The target is a bacterial GIY-YIG domain-containing protein.

Target sequence: MSGFVYIMTNKLNSVLYTGSTSDIVARVKQHKEKYFPNSFTAKYNINKLVYLEFFETREEAYIREHQIKRRNRIHKIKLIELKNPMYRDLINEILQDGFDKFT

Starting minibinder sequence: QKKFDFEKEENREHLEDMYYAIRDLAGKEKAEEIKKELKEAAKVLPSDKFMDLLMSVVDKLIKQQ

Predicted starting complex, target first:
């Protein structure tokens, strides 16, 4: 089963959240709908997808998630800005064009 | 009033998320200092008051950006 590593942020790009999932569309939907209303991401409105990375296995994605999560903020900003300097919400690109450019 | 249960899985997930948020906002060294202070506060505060304190720490760090 494949996996994705993602970084989400709030409207002002002030809080970064790193996660992984097997289904990025479902996961982004959960964040935007506040499916878990008491979660950290729900409380701080962290629902804009700004970074995505594809892996052939869920385990690879999990390992990568923790590598990124432990890095400092500057490293995470560099990952985002290399391909998404405008901090666009990538979900619409994924829904329109699929995942190919993130593989 | 009941103390914060650090062994409860959903609490551990919340704390991990908030720790990495604090670390991103304040840096690793400051985040470890904050973690120590919060651990001491958790020994004396009821769970709801501890969560209020944790949220206020994150809120303050966000405002300092």
């Amino acid at each position: 089963m494949s996996g994705f590593v993602y970084i989400m942020t709030n409207k002002l790009n002030s809080v970064l959240y790193t996660g992984s999932t097997s289904d990025i569309v479902a996961r982004v939907k959960q964040h935007k709908e506040k499916y878990f209303p008491n979660s950290f991401t729900a409380k701080y409105n962290i629902n804009k997808l700004v970074y995505l990375e594809f892996f052939e296995t869920r385990e690879e994605a999990y390992i990568r998630e923790h590598q990124i999560k432990r890095r400092n903020r500057i490293h995470k900003i560099k990952l985002i800005e290399l391909k998404n300097p405008m901090y666009r919400d990538l979900i619409n690109e994924i829904l329109q064009d699929g995942f190919d450019k993130f593989t | 009033q009941k103390k914060f249960d650090f062994e409860k899985e959903e609490n551990r997930e919340h704390l991990e998320d908030m720790y990495y948020a604090i670390r991103d906002l304040a840096g690793k060294e400051k985040a470890e200092e904050i973690k120590k202070e919060l651990k001491e506060a958790a020994k004396v505060l009821p769970s709801d008051k501890f969560m209020d304190l944790l949220m206020s720490v994150v809120d303050k760090l966000i405002k300092q950006q």

All the structures and outcomes here are computed predictions, and none has been measured in an experiment.

## Mutant 1: R23K and V58I

We begin with two conservative mutations. R23, on the binder's first helix, hydrogen-bonds to the backbone of target R70, while V58, on its third helix, rests against target Y44.

By the score, the mutant is about level with the starting design, which remains our baseline. I58 reaches target F40 as well as Y44, but K23 only grazes target R70, and binder Y20 loses its contact with that arginine. A gain on one helix may be cancelling a loss on the other.

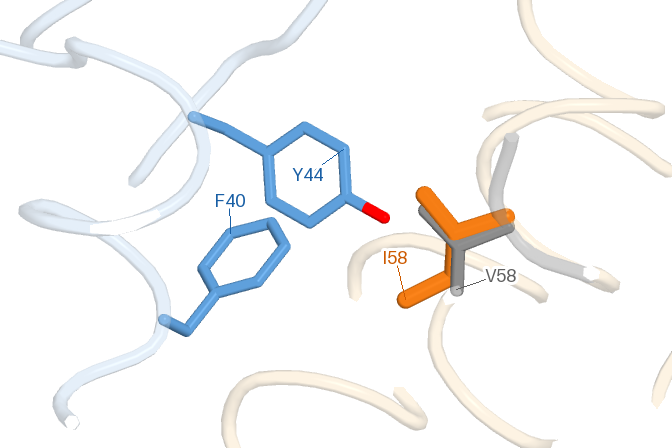
V58I beside target F40 and Y44, with the old side chain in gray, the new one in orange and the target's residues in blue. Throughout, dashed lines are the polar contacts of just the one model drawn; the text goes by what most predictions agree on, which may be fewer bonds.

## Mutant 2: L54M and M55F

Now take two neighbours on the third helix. L54 has no lasting contact with the target. M55 lies against target K43 and Y44 and makes a backbone hydrogen bond to Y44.

This pair is superior by the score and becomes the baseline. F55 keeps the methionine's contacts and adds target F40, while M54 stays out of the interface. Elsewhere, binder E16 gains a hydrogen bond to target H66 and a salt bridge to K69. A phenyl ring plausibly suits the two aromatic residues facing it, though we cannot rule out a contribution from M54.

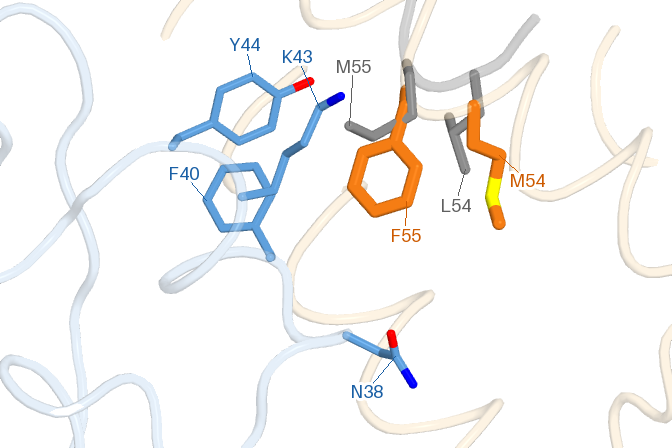
M55F and L54M, with target N38, F40, K43 and Y44.

## Mutant 3: A21M and D24Y

Both of these sit on the first helix, where the small A21 touches target F40 and D24 forms a salt bridge with target K76.

The result is inferior by the score, so we keep neither. Yet look at what is gained: M21 adds target V15, and Y24 spreads over target V15, L16, R73 and K76, with a hydrogen bond to R73. The salt bridge is gone, however. Perhaps that charge pair is worth more than the added packing, or perhaps methionine crowds its site.

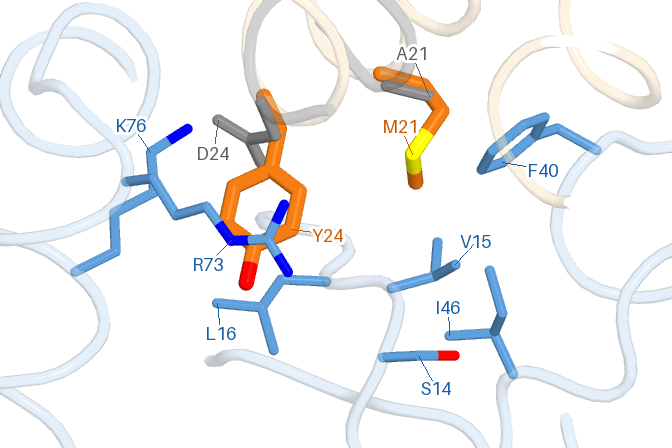
D24Y and A21M among target V15, L16, F40, R73 and K76.

## Mutant 4: A21V and V58I

Here two hydrophobic side chains grow a little: A21, which meets target F40, and V58, which meets target Y44.

By the score this mutant is inferior, and the baseline stands. V21 adds target V15, and I58 adds target F40. The salt bridge with target K69 passes from binder E16 to D17, which also comes near the like charge of target E65. Since I58 appeared earlier without a net cost, suspicion falls on valine, whose branched side chain may nudge the first helix out of place.

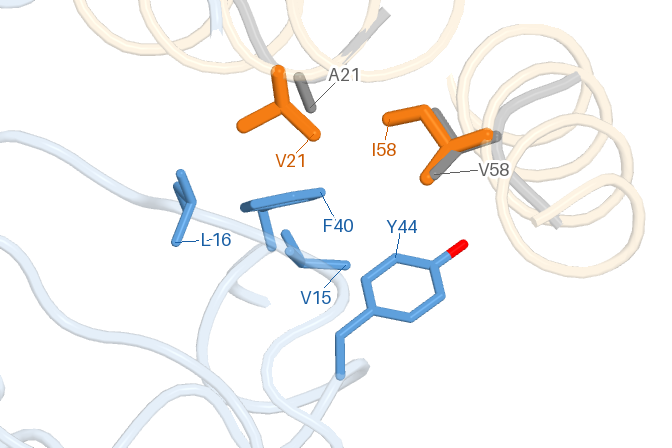
V58I and A21V, with target V15, L16, F40 and Y44.

## Mutant 5: A26L and F55E

A26, on the first helix, makes no consistent contact with the target. F55 is the ring we saw against target F40, K43 and Y44.

The mutant proves inferior by the score and is set aside. L26 still finds no partner. E55 makes a salt bridge with target K43 but gives up the packing and the backbone hydrogen bond, and binder E16 loses both its polar contacts. An exposed charge pair is probably poor compensation for uncovering the aromatic patch.

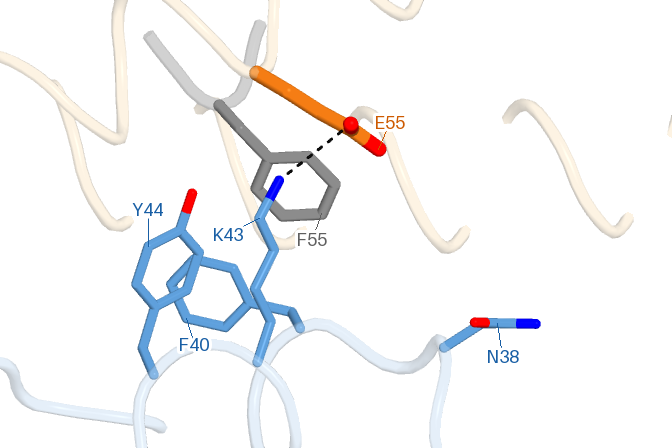
F55E facing target N38, F40, K43 and Y44.

## Mutant 6: D59N and I62L

Further along the third helix, D59 touches and hydrogen-bonds to target Y44, and I62 sits against target V15 and Y44.

The score is essentially unchanged, and we stay with the baseline. N59 preserves the hydrogen bond, which suggests that the charge here is dispensable. L62 keeps both of isoleucine's partners and adds target S14, while binder E16 loses its bond to target H66. These similar side chains appear to do much the same jobs.

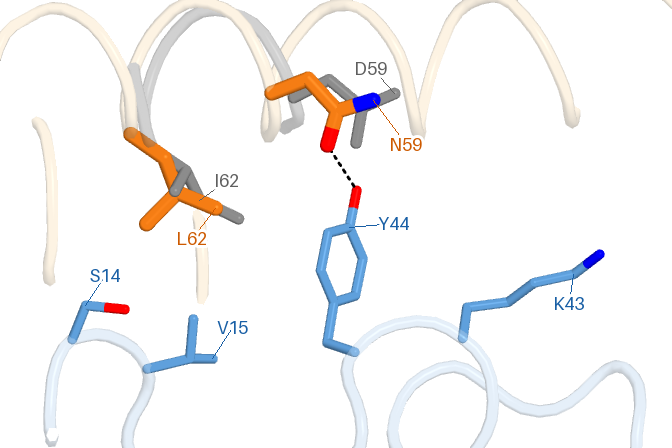
I62L and D59N, with target S14, V15, K43 and Y44.

## Mutant 7: Y20E and D24W

Back on the first helix, Y20 lies along target K69 and R70, and D24 pairs with target K76. In effect, a ring and an acid trade places.

This one is far inferior by the score, and we drop it. The prediction cannot place the binder reliably, so there are no new contacts to interpret. Removing the ring's packing and the salt bridge together may leave this helix without enough support.

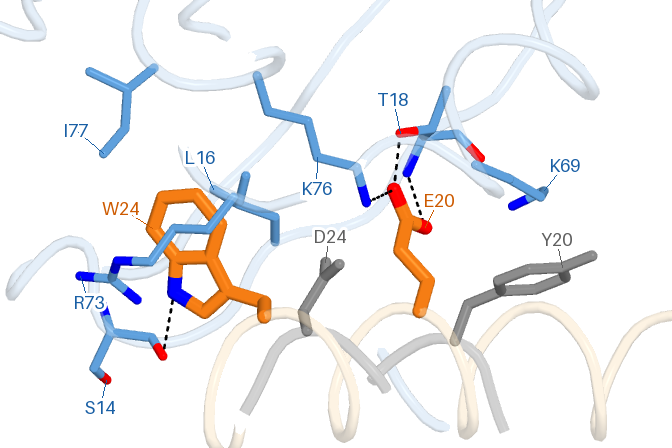
D24W and Y20E, with target residues including L16, K69, R73 and K76.

## Mutant 8: E16Q and I62F

On the first helix, E16 hydrogen-bonds to target H66 and forms a salt bridge with K69. On the third, I62 covers target V15 and Y44.

The score marks the pair as inferior, so the baseline holds. Neutral Q16 hardly reaches target K69, and F62 finds no additional partners. Binder D24 switches its salt bridge from target K76 to R73, and binder R23 loses its hydrogen bond to target R70. The lost charge, the bulkier ring or both could be behind this rearrangement.

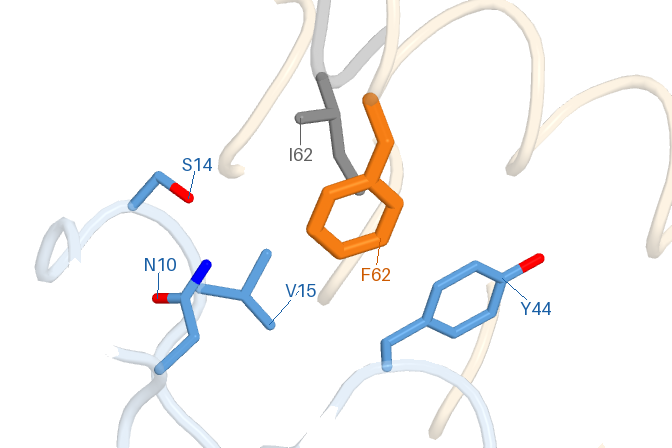
I62F near target N10, S14, V15 and Y44.

## Mutant 9: A21L and D24A

Next we enlarge A21, which touches target F40, and trim D24, the partner of target K76.

By the score the mutant is inferior by a wide margin, and neither mutation stays. No dependable binding arrangement emerges. Leucine may be too large for a close approach to target F40, and alanine cannot make a salt bridge, but we cannot separate those effects.

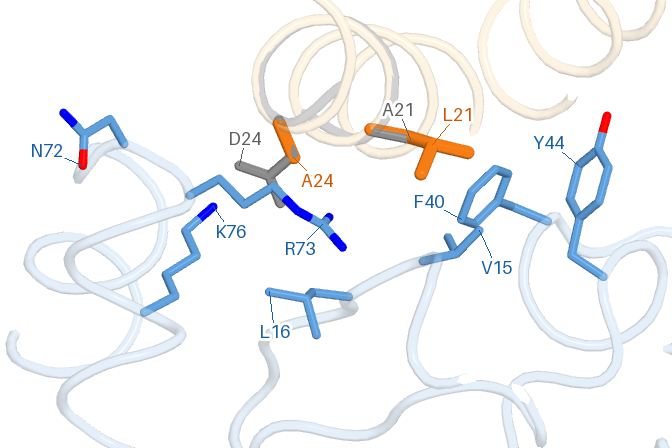
D24A and A21L laid onto the baseline's pose, with target V15, L16, F40, R73 and K76.

## Mutant 10: M54L and I62E

M54, which has no steady partner on the target, returns to leucine. I62, against target V15 and Y44, becomes an acid.

We get a far inferior design by the score, and keep the baseline. The binder's position is now uncertain. Because the starting design docks with L54, glutamate is the likelier cause: it would put a charge against a largely nonpolar surface.

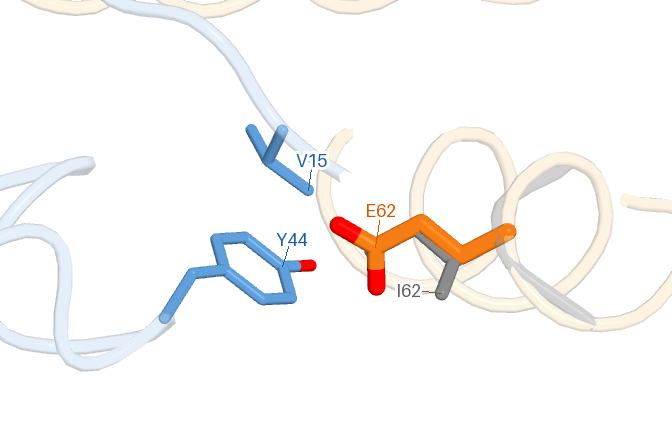
I62E laid onto the baseline's pose, beside target V15 and Y44.

## Mutant 11: D24Y and D59Y

Two aspartates become tyrosines. D24 holds the salt bridge to target K76, and D59 the hydrogen bond to target Y44.

The combination is greatly inferior by the score and goes no further. It yields no trustworthy model of the complex. Mutant 3 still docked with Y24, so a large ring at position 59 may be adding trouble of its own to the loss of the salt bridge.

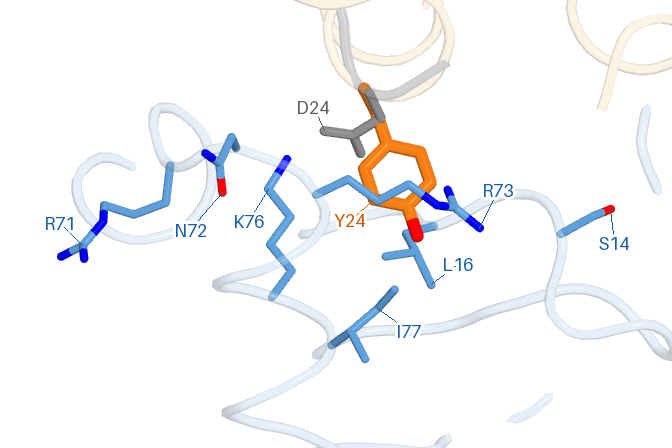
D24Y laid onto the baseline's pose, with target residues including L16, R73 and K76.

## Mutant 12: D24A and I62V

This time both side chains shrink: D24, opposite target K76, and I62, opposite target V15 and Y44.

Against the baseline, which we retain, the mutant is far inferior by the score. Its placement is too doubtful for us to read contacts. Valine is only one carbon shorter than isoleucine, so the missing acid is the more obvious explanation, although thinner packing could contribute.

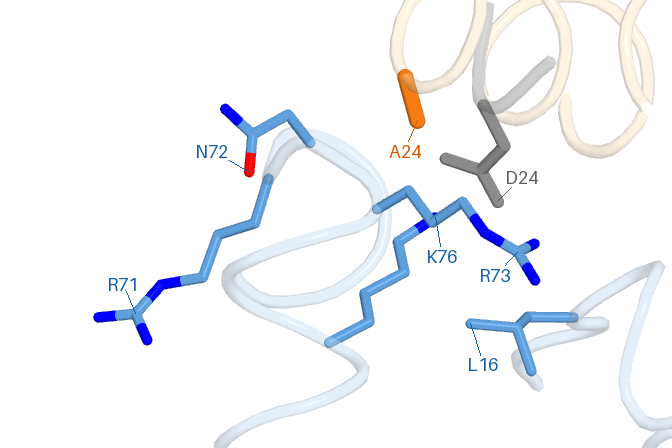
D24A, with target L16, R71, N72, R73 and K76.

## Mutant 13: D17S and F55M

Binder D17, on the first helix, lies against target Y17 and F40. F55, which spans target F40, K43 and Y44, goes back to methionine.

By the score this is inferior, so D17 and F55 stay. S17 keeps both partners, but M55 no longer reaches target F40. Binder E16 also loses its bond to target H66, and binder D59 its packing against target Y44. This fits the idea that the ring helped in mutant 2, although the serine prevents a clean test.

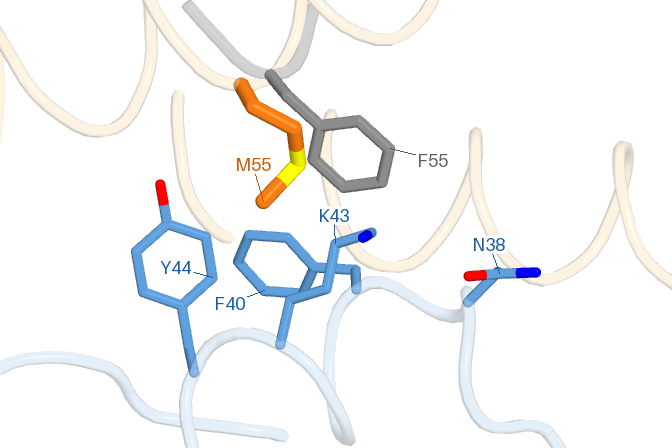
F55M beside target N38, F40, K43 and Y44.

## Mutant 14: H14L and Y20F

On the first helix, H14 only brushes target N38 and S39, while Y20 rests along target K69 and R70.

This mutant is far superior by the score, and both mutations enter the baseline. L14 now packs against target F40, and F20 keeps the tyrosine's two partners. The gain comes even though binder E16 loses its bond to target H66, binder D59 stops packing against target Y44, and binder R23 sits near the like charge of target R70. Leucine probably helps bury F40, and position 20 seems not to need a hydroxyl, but we cannot divide the credit.

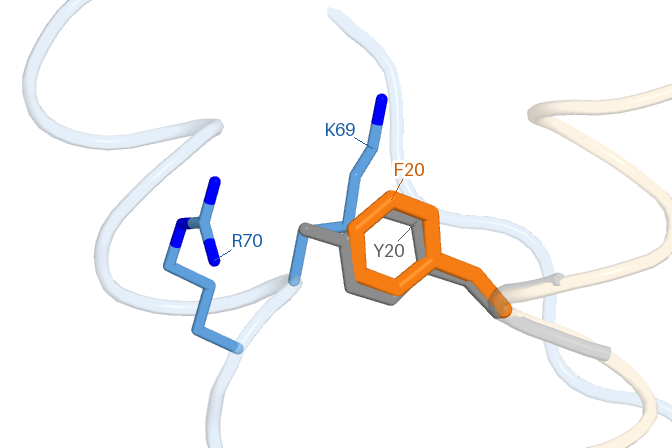
Y20F alongside target K69 and R70.

## Mutant 15: M18Y and I62L

M18 is another first-helix residue touching target F40. We change it along with I62, the neighbour of target V15 and Y44.

The pair comes out inferior by the score and is not carried forward. Y18 reaches target Y44 as well as F40, and L62 adds target S14, but binder F55 loses its packing against Y44. As L62 was tolerated in mutant 6, the tyrosine may be competing with F55 for room.

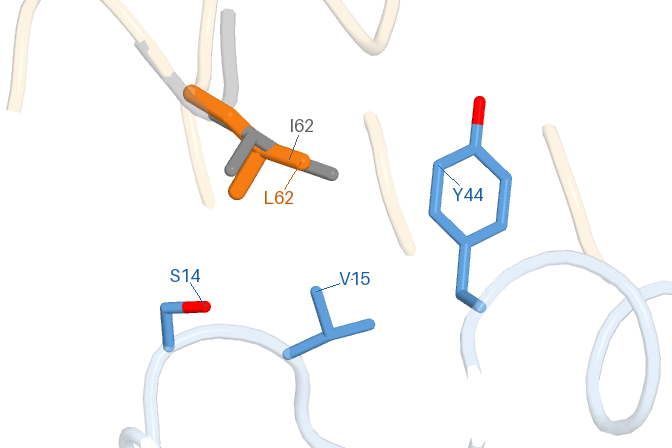
I62L, with target S14, V15 and Y44.

## Mutant 16: L14P and F20D

Consider again L14, against target F40, and F20, against target K69 and R70.

By the score we have a far inferior mutant, and the baseline is unchanged. P14 loses steady contact and the binder shifts on the target. D20 forms a salt bridge with target K69, but binder E16 loses its own. Proline probably disturbs the helix, and a short acid cannot cover the long hydrocarbon stems of lysine and arginine as a ring can.

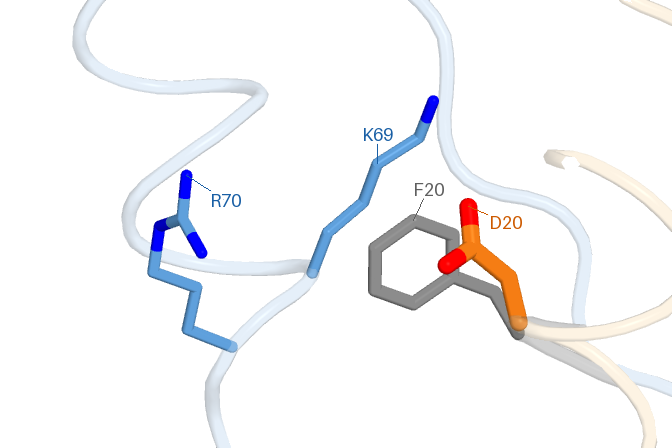
F20D beside target K69 and R70.

## Mutant 17: D17T and D24S

Two acids become small alcohols. Binder D17 touches target Y17 and F40, and D24 lies against target R73 and K76, forming a salt bridge with the lysine.

The outcome is far inferior by the score, so neither is kept. T17 retains its partners, but S24 scarcely reaches either basic residue. Packing is also lost between binder L14 and target F40, and between binder R23 and target R70. Losing the salt bridge may loosen the whole helix, and threonine, a poor helix former, may add to that.

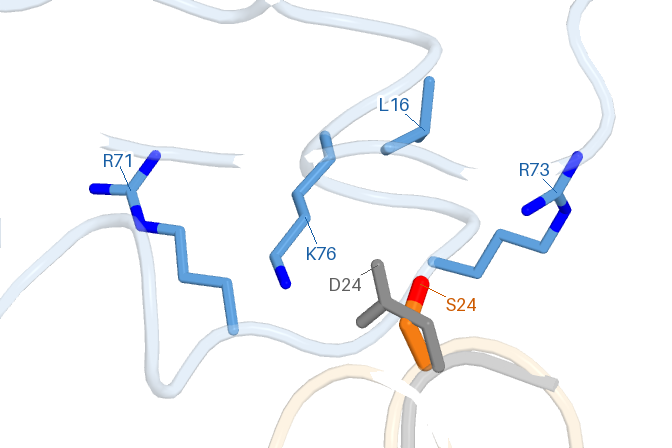
D24S, with target L16, R71, R73 and K76.

## What this target wants

The best design overall is mutant 14, which carries H14L, Y20F, L54M and M55F. It is far superior to the start by the score, and its interface is predicted with confidence.

Final sequence: QKKFDFEKEENRELLEDMYFAIRDLAGKEKAEEIKKELKEAAKVLPSDKFMDLMFSVVDKLIKQQ

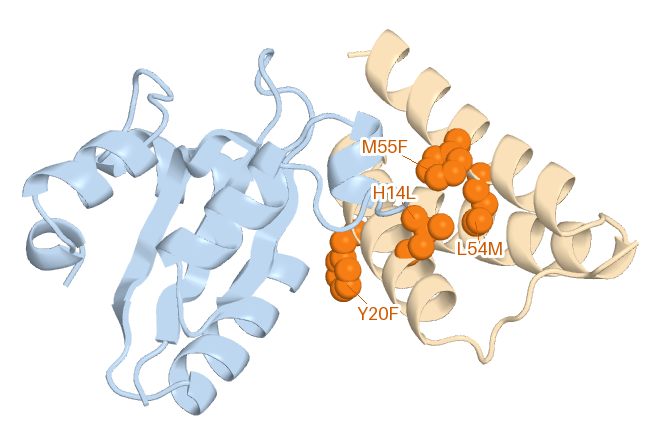
The whole final complex, with the target in pale blue, the binder in pale orange and the side chains that differ from the start as orange spheres.

So what should we take away? The predictions favor a close hydrophobic fit around target F40 and Y44. Binder L14, M18, A21 and V58 surround F40, with D17 alongside, while F55, V58 and I62 cover Y44. An aromatic ring appears best at binder position 55, a compact hydrogen-bonding residue such as aspartate or asparagine suits 59, and isoleucine or leucine suits 62.

Along the target's basic stretch, they favor a ring at binder position 20, lying against target K69 and R70, with acids at 16 and 24 to pair with target K69 and K76. Binder R23 adds a hydrogen bond to the target's backbone. Every mutant that replaces D24 is inferior, although each also carries a second mutation.

With that same caution about paired mutations, the predictions favor keeping the acid at binder position 24 and avoiding acids at 20, 55 and 62, proline at 14, anything larger than alanine at 21, and bulky rings at 18, 59 and 62.